# A nanobody against a GIY-YIG nuclease family protein

The surface this nanobody covers is made of one side of a helix, two loops and a short stretch of strand, with aromatic, aliphatic and charged side chains close together. It belongs to a GIY-YIG nuclease family protein from Mucilaginibacter sp., and the sequence shown may be just one domain.

Target: MKVRTFAAPLYLKMRLLSWQIRAIFFLFSLDMFTVYVLYSSSFKQIYIGFTSDLPKRFLSHNELATKGHTIKYRPWVIAHTEEVQTKKEAIIREKQLKSANGRKFAWSIIYKKFGSSDG

Starting nanobody: QVQLVESGGGLVQAGGSLRLSCAASGITISEYYMAWYRQDPGKQRALVARISRSGRTNYDDSVKGRFTISRDNAKNTVHLQMNSLKPEDTAVYYCNAFDYITLEDYWGQGTQVTVSS

A model of the two together, with the target as the first chain:
Amino acid sequence: MKVRTFAAPLYLKMRLLSWQIRAIFFLFSLDMFTVYVLYSSSFKQIYIGFTSDLPKRFLSHNELATKGHTIKYRPWVIAHTEEVQTKKEAIIREKQLKSANGRKFAWSIIYKKFGSSDG
Amino acid sequence: QVQLVESGGGLVQAGGSLRLSCAASGITISEYYMAWYRQDPGKQRALVARISRSGRTNYDDSVKGRFTISRDNAKNTVHLQMNSLKPEDTAVYYCNAFDYITLEDYWGQGTQVTVSS
């Protein structure tokens, strides 16, 4: 995450003014999991996963990881997120989204948000 | 106002080389994925080469080993070195800047590359 290197003054000011609120959200988020769908428009690919720290995981998918499936299809955008309370719930929901019906749901969201992708 | 300005296109014989440049203003390219796309008449734009913020590159298979994308963050420019050019490389080439956090997506006006046989 490159919060301190952003050149947008308003965005940076909002980040600095809200750091105490972000710290409270961070502590709260340590007990929660995000199930997420990423989209690569360049390669027409989706990736489904879960994490307890979405900003860190997203940066890894787009920048920091040196191995793994997702580096082939960079860059990724976040297409969809769902928050759950426990790791067990996250695993169940991830499995559901990775099913045929789950992937159909994910693609319907992507089509709605990004259109017919050949833009 | 964000502007991407391509240069370095032109007419070249097959087997020759060209170096395309993209000068950016209104953004700091170090925060962006930079790419070159090309467009044949009557077709959609196709990815040619992309370079991440950290300098990692990806190429279309048709240009791998012949084209090299590079970025110069200090000069706010991106380049495409095009070697061993073929007539099928004839196209309008576009510079692209993309920020995957903000979804900002900027395009240049394009520069024509024509490779004669």

All structures here are predicted, and every effect comes from comparing modelled interfaces, with nothing measured. Numbering runs sequentially along each chain and follows no antibody scheme. Each trial makes one replacement in the template, the best design so far, and is judged against it.

## Trial 1: tryptophan in place of Tyr100

The binder's Tyr100, in CDR3, lies against the target's Phe58, Asn62, Glu63 and Pro75, and hydrogen-bonds to Glu63. With tryptophan here, predicted binding is far weaker. The variant has no reliable placement on the target, perhaps because the double ring is too bulky for the site.

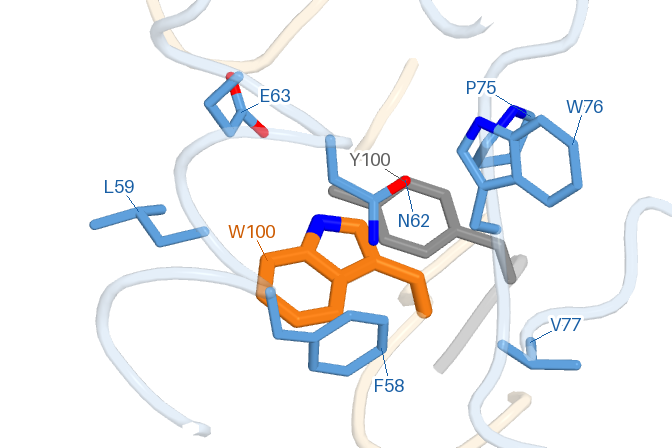
Tryptophan in place of Tyr100, with the old side chain gray, the new one orange and target residues, including Phe58, Asn62, Glu63 and Pro75, blue. Here and below, any dashes link polar atoms that lie close in one sampled model; the text follows the consensus of the predictions, so the two can differ.

## Trial 2: threonine in place of Ile101

Next along CDR3, Ile101 only grazes the target's Phe6. The threonine variant ranks lower, and its position on the target is uncertain. So faint a contact hardly explains this, though a more polar side chain might alter how the loop sits.

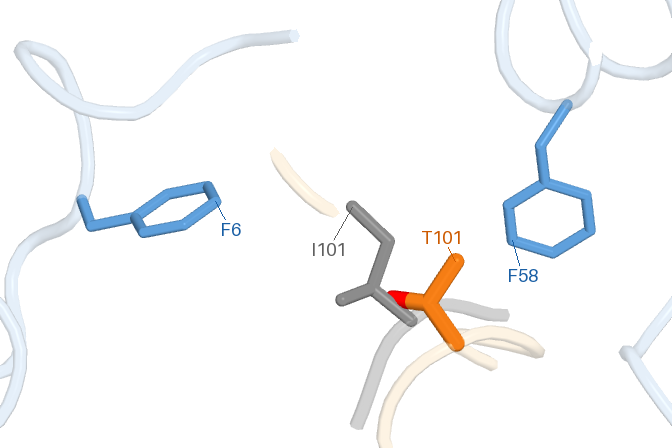
Threonine in place of Ile101, overlaid on the template's pose, with the target's Phe6 and Phe58.

## Trial 3: tryptophan in place of Phe98

Phe98 of CDR3 rests on the target's Pro75 and Val77, a nonpolar pair. Tryptophan is predicted to destabilize the complex greatly, and no dependable arrangement emerges. Since both residues are aromatic, size or shape is the likely problem.

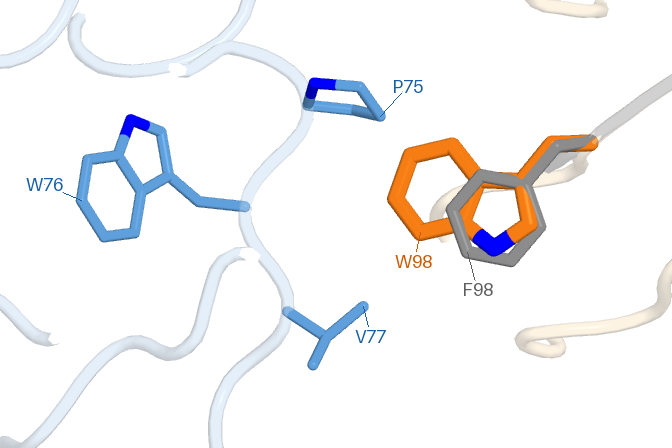
Tryptophan in place of Phe98, overlaid on the template's pose, with the target's Pro75, Trp76 and Val77.

## Trial 4: asparagine in place of Asp105

The binder's Asp105, near the end of CDR3, has no lasting contact with the target. The asparagine variant is predicted to bind worse and cannot be placed with confidence. The replacement removes a negative charge at almost constant size, but the contacts offer no explanation.

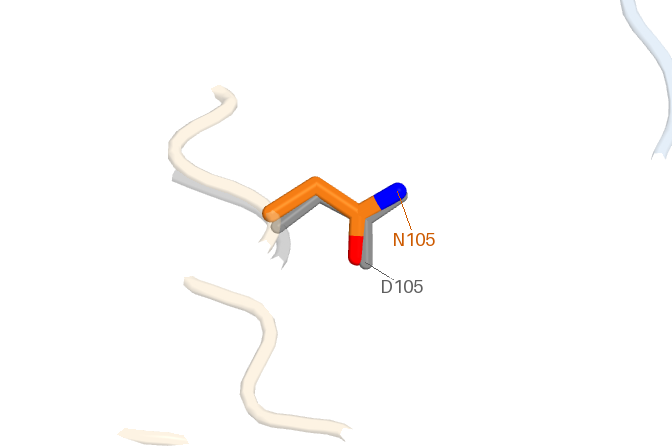
Asparagine in place of Asp105, with no target residue near enough to be drawn.

## Trial 5: asparagine in place of Ser52

In CDR2, Ser52 just brushes the target's Glu63. Asparagine ranks far lower, leaving the binding geometry unresolved. Both side chains can donate hydrogen bonds, so the longer amide may simply lack room beside the target's helix.

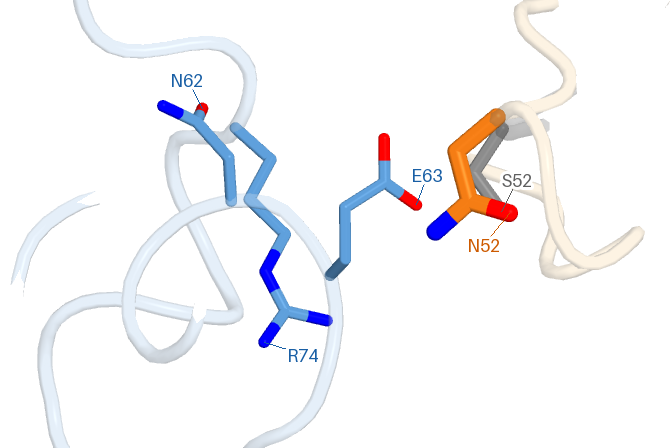
Asparagine in place of Ser52, near the target's Asn62, Glu63 and Arg74.

## Trial 6: glutamate in place of Tyr33

Tyr33 of CDR1 hydrogen-bonds to the backbone of the target's Asn62 and leans on its Arg74 and Pro75. The glutamate variant is predicted to bind much more weakly, with no trustworthy pose. An acid might seem a good partner for that arginine, but it probably cannot replace a ring that covers proline while presenting a hydroxyl to a backbone.

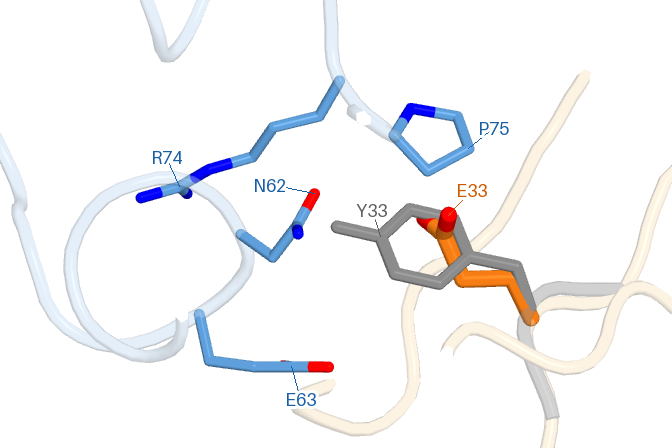
Glutamate in place of Tyr33, overlaid on the template's pose, with the target's Asn62, Glu63, Arg74 and Pro75.

## Trial 7: isoleucine in place of Arg53

Arg53, in CDR2, lies along the target's Glu63 and forms a salt bridge with it. Predicted binding is far weaker with isoleucine, and the model settles on no clear complex. A short, branched hydrocarbon presumably offers little to an acidic side chain, though charge and reach are lost together here.

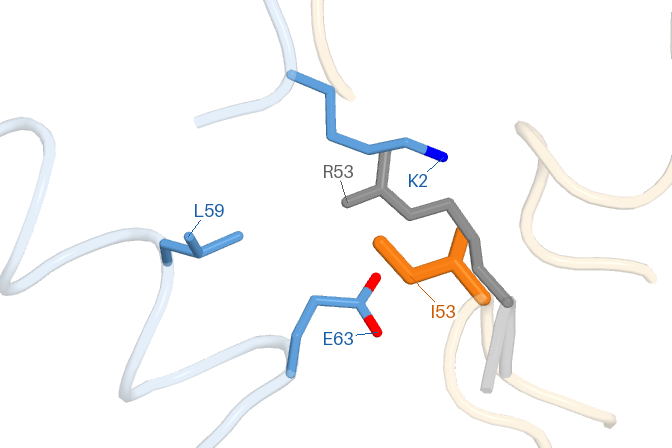
Isoleucine in place of Arg53, overlaid on the template's pose, with the target's Lys2, Leu59 and Glu63.

## Trial 8: glutamate in place of Phe98

This trial returns to the binder ring that covers the target's Pro75 and Val77. The glutamate variant ranks far lower and has no credible pose. Burying a charge against nonpolar groups is costly, so together with tryptophan this suggests that the position needs both hydrophobicity and the right size.

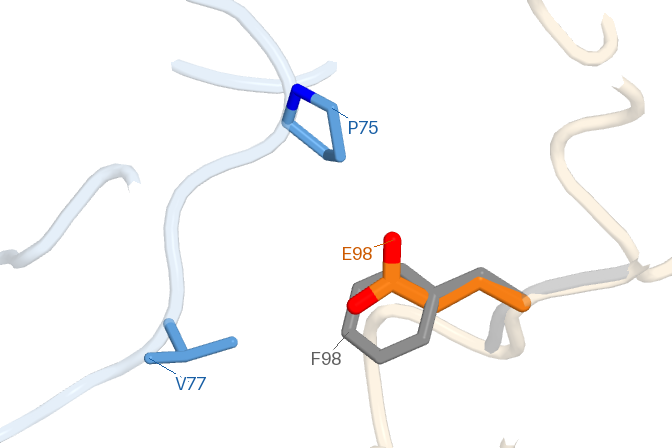
Glutamate in place of Phe98, overlaid on the template's pose, with the target's Pro75 and Val77.

## Trial 9: tyrosine in place of Asn58

The binder's Asn58, in CDR2, makes only glancing contact with the target's Phe43 and Lys72. With tyrosine, predicted binding is stronger. The new ring packs against Phe43, probably covering aromatic surface that the small amide left exposed. This variant becomes the template.

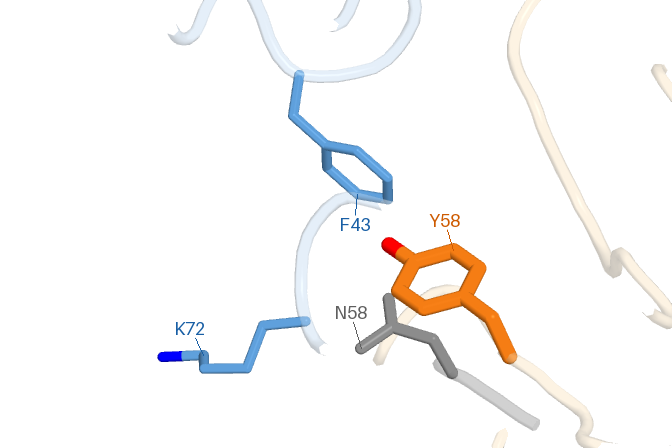
Tyrosine in place of Asn58, beside the target's Phe43 and Lys72.

## Trial 10: tyrosine in place of Leu103

Leu103 of CDR3 sits against the target's Val77. The tyrosine variant is predicted to bind more weakly. Yet it keeps that contact, reaches the target's Phe114 and hydrogen-bonds to the backbone of its Ile78. These gains do not explain the result, and they show that extra contacts need not mean a better fit. Leucine stays.

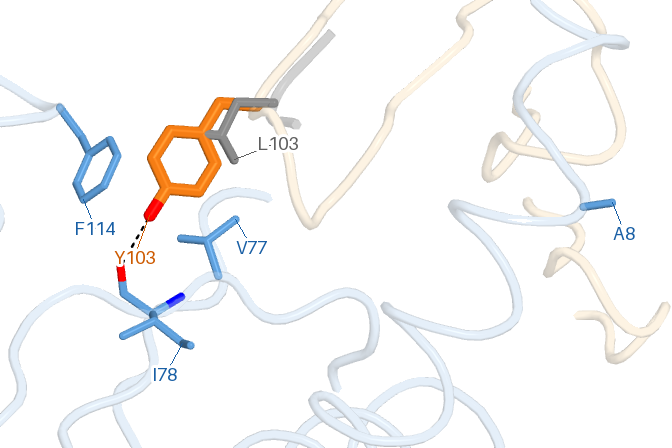
Tyrosine in place of Leu103, with the target's Ala8, Val77, Ile78 and Phe114.

## Trial 11: alanine in place of Tyr58

The template's Tyr58 rests on the target's Phe43. Cutting it back to alanine is predicted to destabilize the complex severely, and the binder's placement becomes uncertain. A methyl group presumably cannot reach Phe43, which fits the advantage of tyrosine over asparagine.

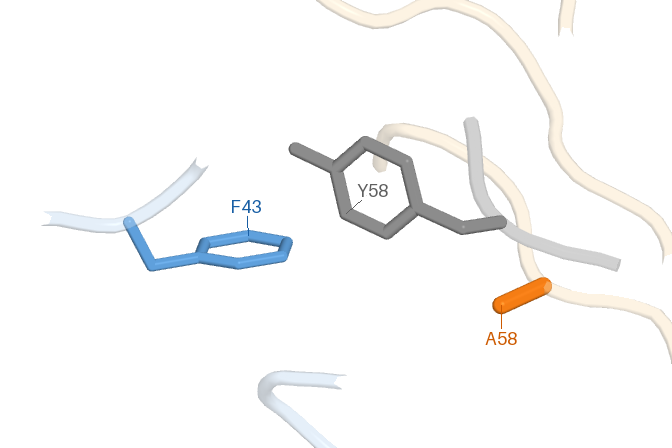
Alanine in place of Tyr58, near the target's Phe43.

## Trial 12: histidine in place of Tyr100

The binder's Tyr100 still spans the target's Phe58, Asn62, Glu63 and Pro75, with a hydrogen bond to Glu63. Histidine ranks far lower and yields no convincing pose. Its smaller, more polar ring may be unable to bridge the target's helix and loop.

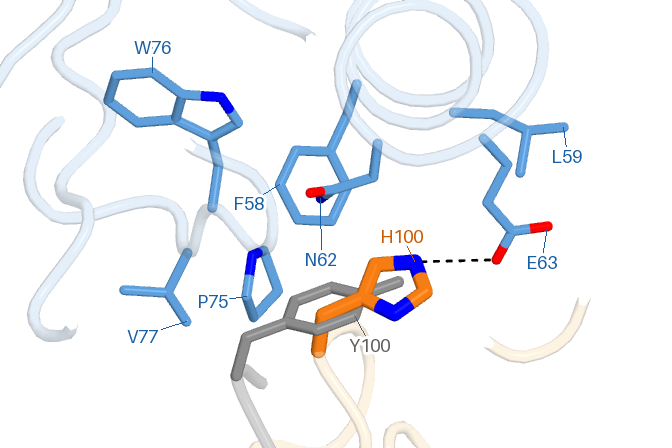
Histidine in place of Tyr100, among the target's Phe58, Asn62, Glu63 and Pro75.

## Trial 13: tryptophan in place of Tyr100, with Tyr58 present

The first replacement recurs on the current template, where Tyr100 has those same four target partners. The variant is predicted to bind far worse. This time its contacts can be read: tryptophan keeps all four partners and the bond to Glu63, and adds the target's Leu59. Lost contacts therefore cannot be the reason, and an awkward fit of the larger ring remains only an inference.

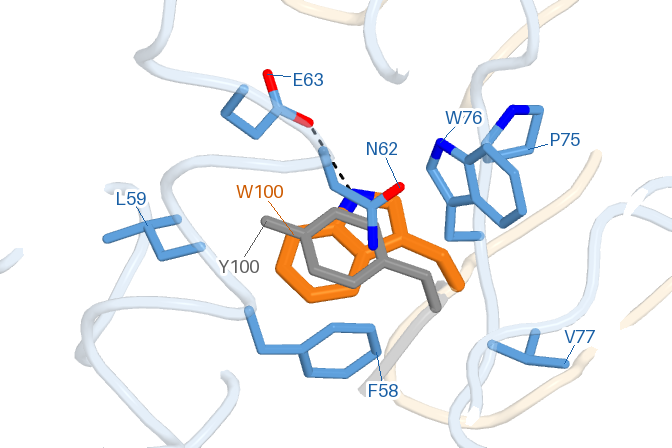
Tryptophan in place of Tyr100, among the target's Phe58, Leu59, Asn62, Glu63 and Pro75.

## Trial 14: tryptophan in place of Thr102

Thr102 of CDR3 lightly touches the target's Arg15. Predicted binding is weaker with tryptophan. The new ring finds no steady partner, the binder shifts, and its framework residue Leu47 comes to lie against the target's Phe43. The added bulk may disturb the overall fit by more than that contact repays.

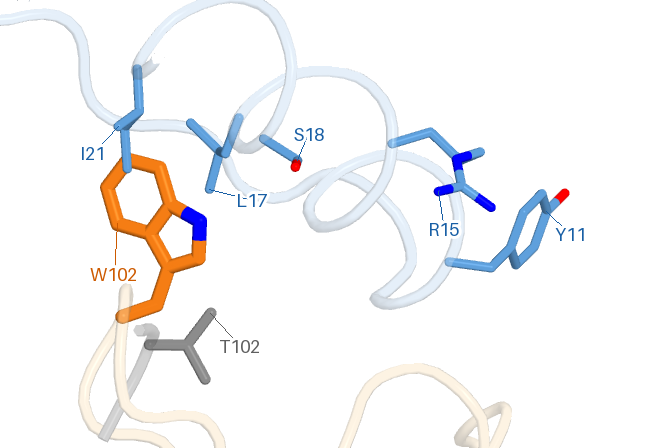
Tryptophan in place of Thr102, with the target's Tyr11, Arg15, Leu17, Ser18 and Ile21.

## Trial 15: valine in place of Tyr100

Here a small branched side chain replaces the binder ring that meets the target's Phe58, Asn62, Glu63 and Pro75. The variant is predicted to bind far more weakly, and its docking is unresolved. Valine is hydrophobic but probably too short to fill the space.

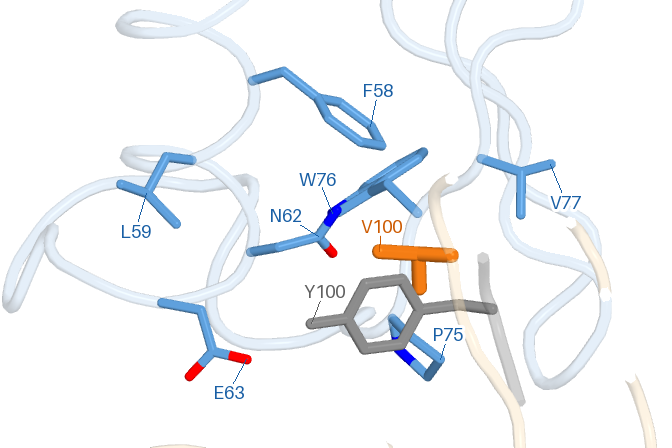
Valine in place of Tyr100, among the target's Phe58, Asn62, Glu63 and Pro75.

## Trial 16: tryptophan in place of Glu31

Glu31, in CDR1, has only marginal contact with the target's Arg15. The tryptophan variant ranks lower. Its ring makes no lasting target contact, and the binder's Arg53 loses its salt bridge to the target's Glu63. The cost may thus be indirect, passed from CDR1 to neighboring CDR2.

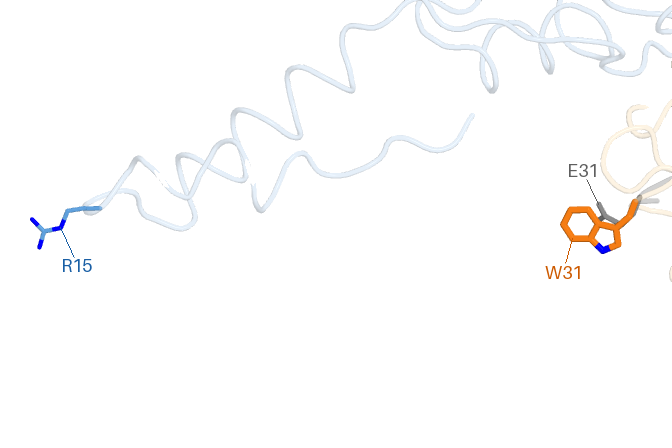
Tryptophan in place of Glu31, near the target's Arg15.

## Trial 17: glycine in place of Arg56

In the template, Arg56 of CDR2 holds its positive charge close to the target's Arg74, also positive. The glycine variant is predicted to bind more tightly. Glycine itself has no steady target contact, but the binder's Arg53 and Ser54 gain backbone hydrogen bonds with the target's Glu63, and Ser54 adds a further hydrogen bond to it. Relief from repulsion and a more flexible backbone could both let the loop settle closer. This variant becomes the template.

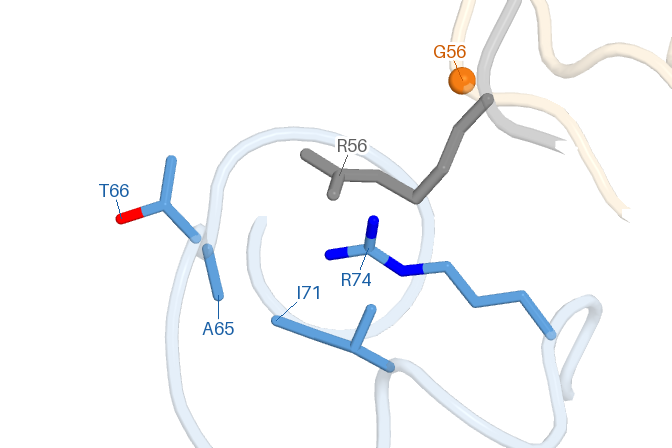
Glycine in place of Arg56, with the target's Ala65, Thr66, Ile71 and Arg74.

## Trial 18: isoleucine in place of Tyr100

In this template, Tyr100 still lies against the target's Phe58, Asn62, Glu63 and Pro75, though without the hydrogen bond to Glu63. Isoleucine ranks far lower, with no reliable pose. Since that bond is already absent, the length and flat shape of tyrosine probably matter in their own right.

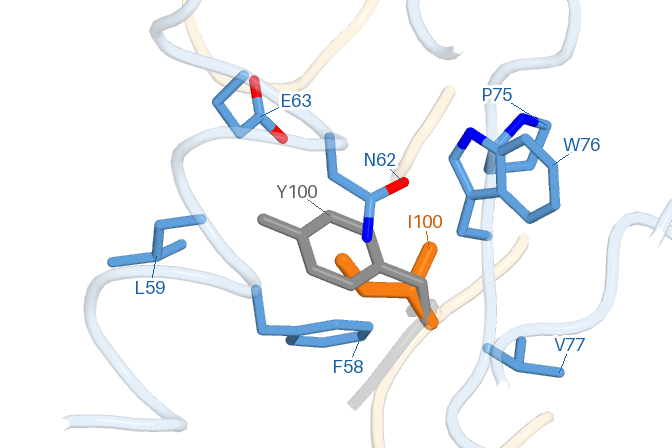
Isoleucine in place of Tyr100, among the target's Phe58, Asn62, Glu63 and Pro75.

## The resulting design

The best design comes from trial 17 and carries two replacements, tyrosine in place of Asn58 and glycine in place of Arg56. It is predicted to bind far better than the starting nanobody, and its interface is modelled with confidence.

Final nanobody: QVQLVESGGGLVQAGGSLRLSCAASGITISEYYMAWYRQDPGKQRALVARISRSGGTYYDDSVKGRFTISRDNAKNTVHLQMNSLKPEDTAVYYCNAFDYITLEDYWGQGTQVTVSS

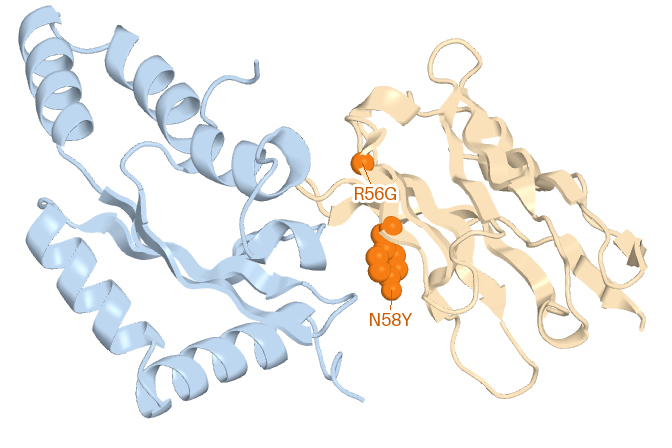
The whole final complex, with the target pale blue, the binder pale orange and the side chains that differ from the start as orange spheres.

## What this target wants from a binder

The predictions favor aromatic rings of particular sizes around the target's Pro75. The binder's Tyr100 bridges that proline and the helix, and larger, smaller and aliphatic alternatives all rank far lower. The binder's Phe98 covers the target's Pro75 and Val77, while its Tyr33 combines packing with a hydrogen bond to the backbone of the target's Asn62. Toward the edges, the binder does best with tyrosine at position 58 against the target's Phe43, and leucine at 103 against the target's Val77.

The target's Glu63 is the polar focus, hydrogen-bonded in the final model by the binder's Ser52, Arg53 and Ser54. The predictions favor keeping binder position 52 small, 53 long and polar, and 56 as glycine, which puts no positive charge beside the target's Arg74. The binder's Arg50 bonds to the target's Ser42 and touches Pro75, but is untested.

The predictions argue against acids in place of the central rings, and against tryptophan at every position tried. They also favor leaving the binder's Ile101 and Asp105 alone, although neither has much contact with the target.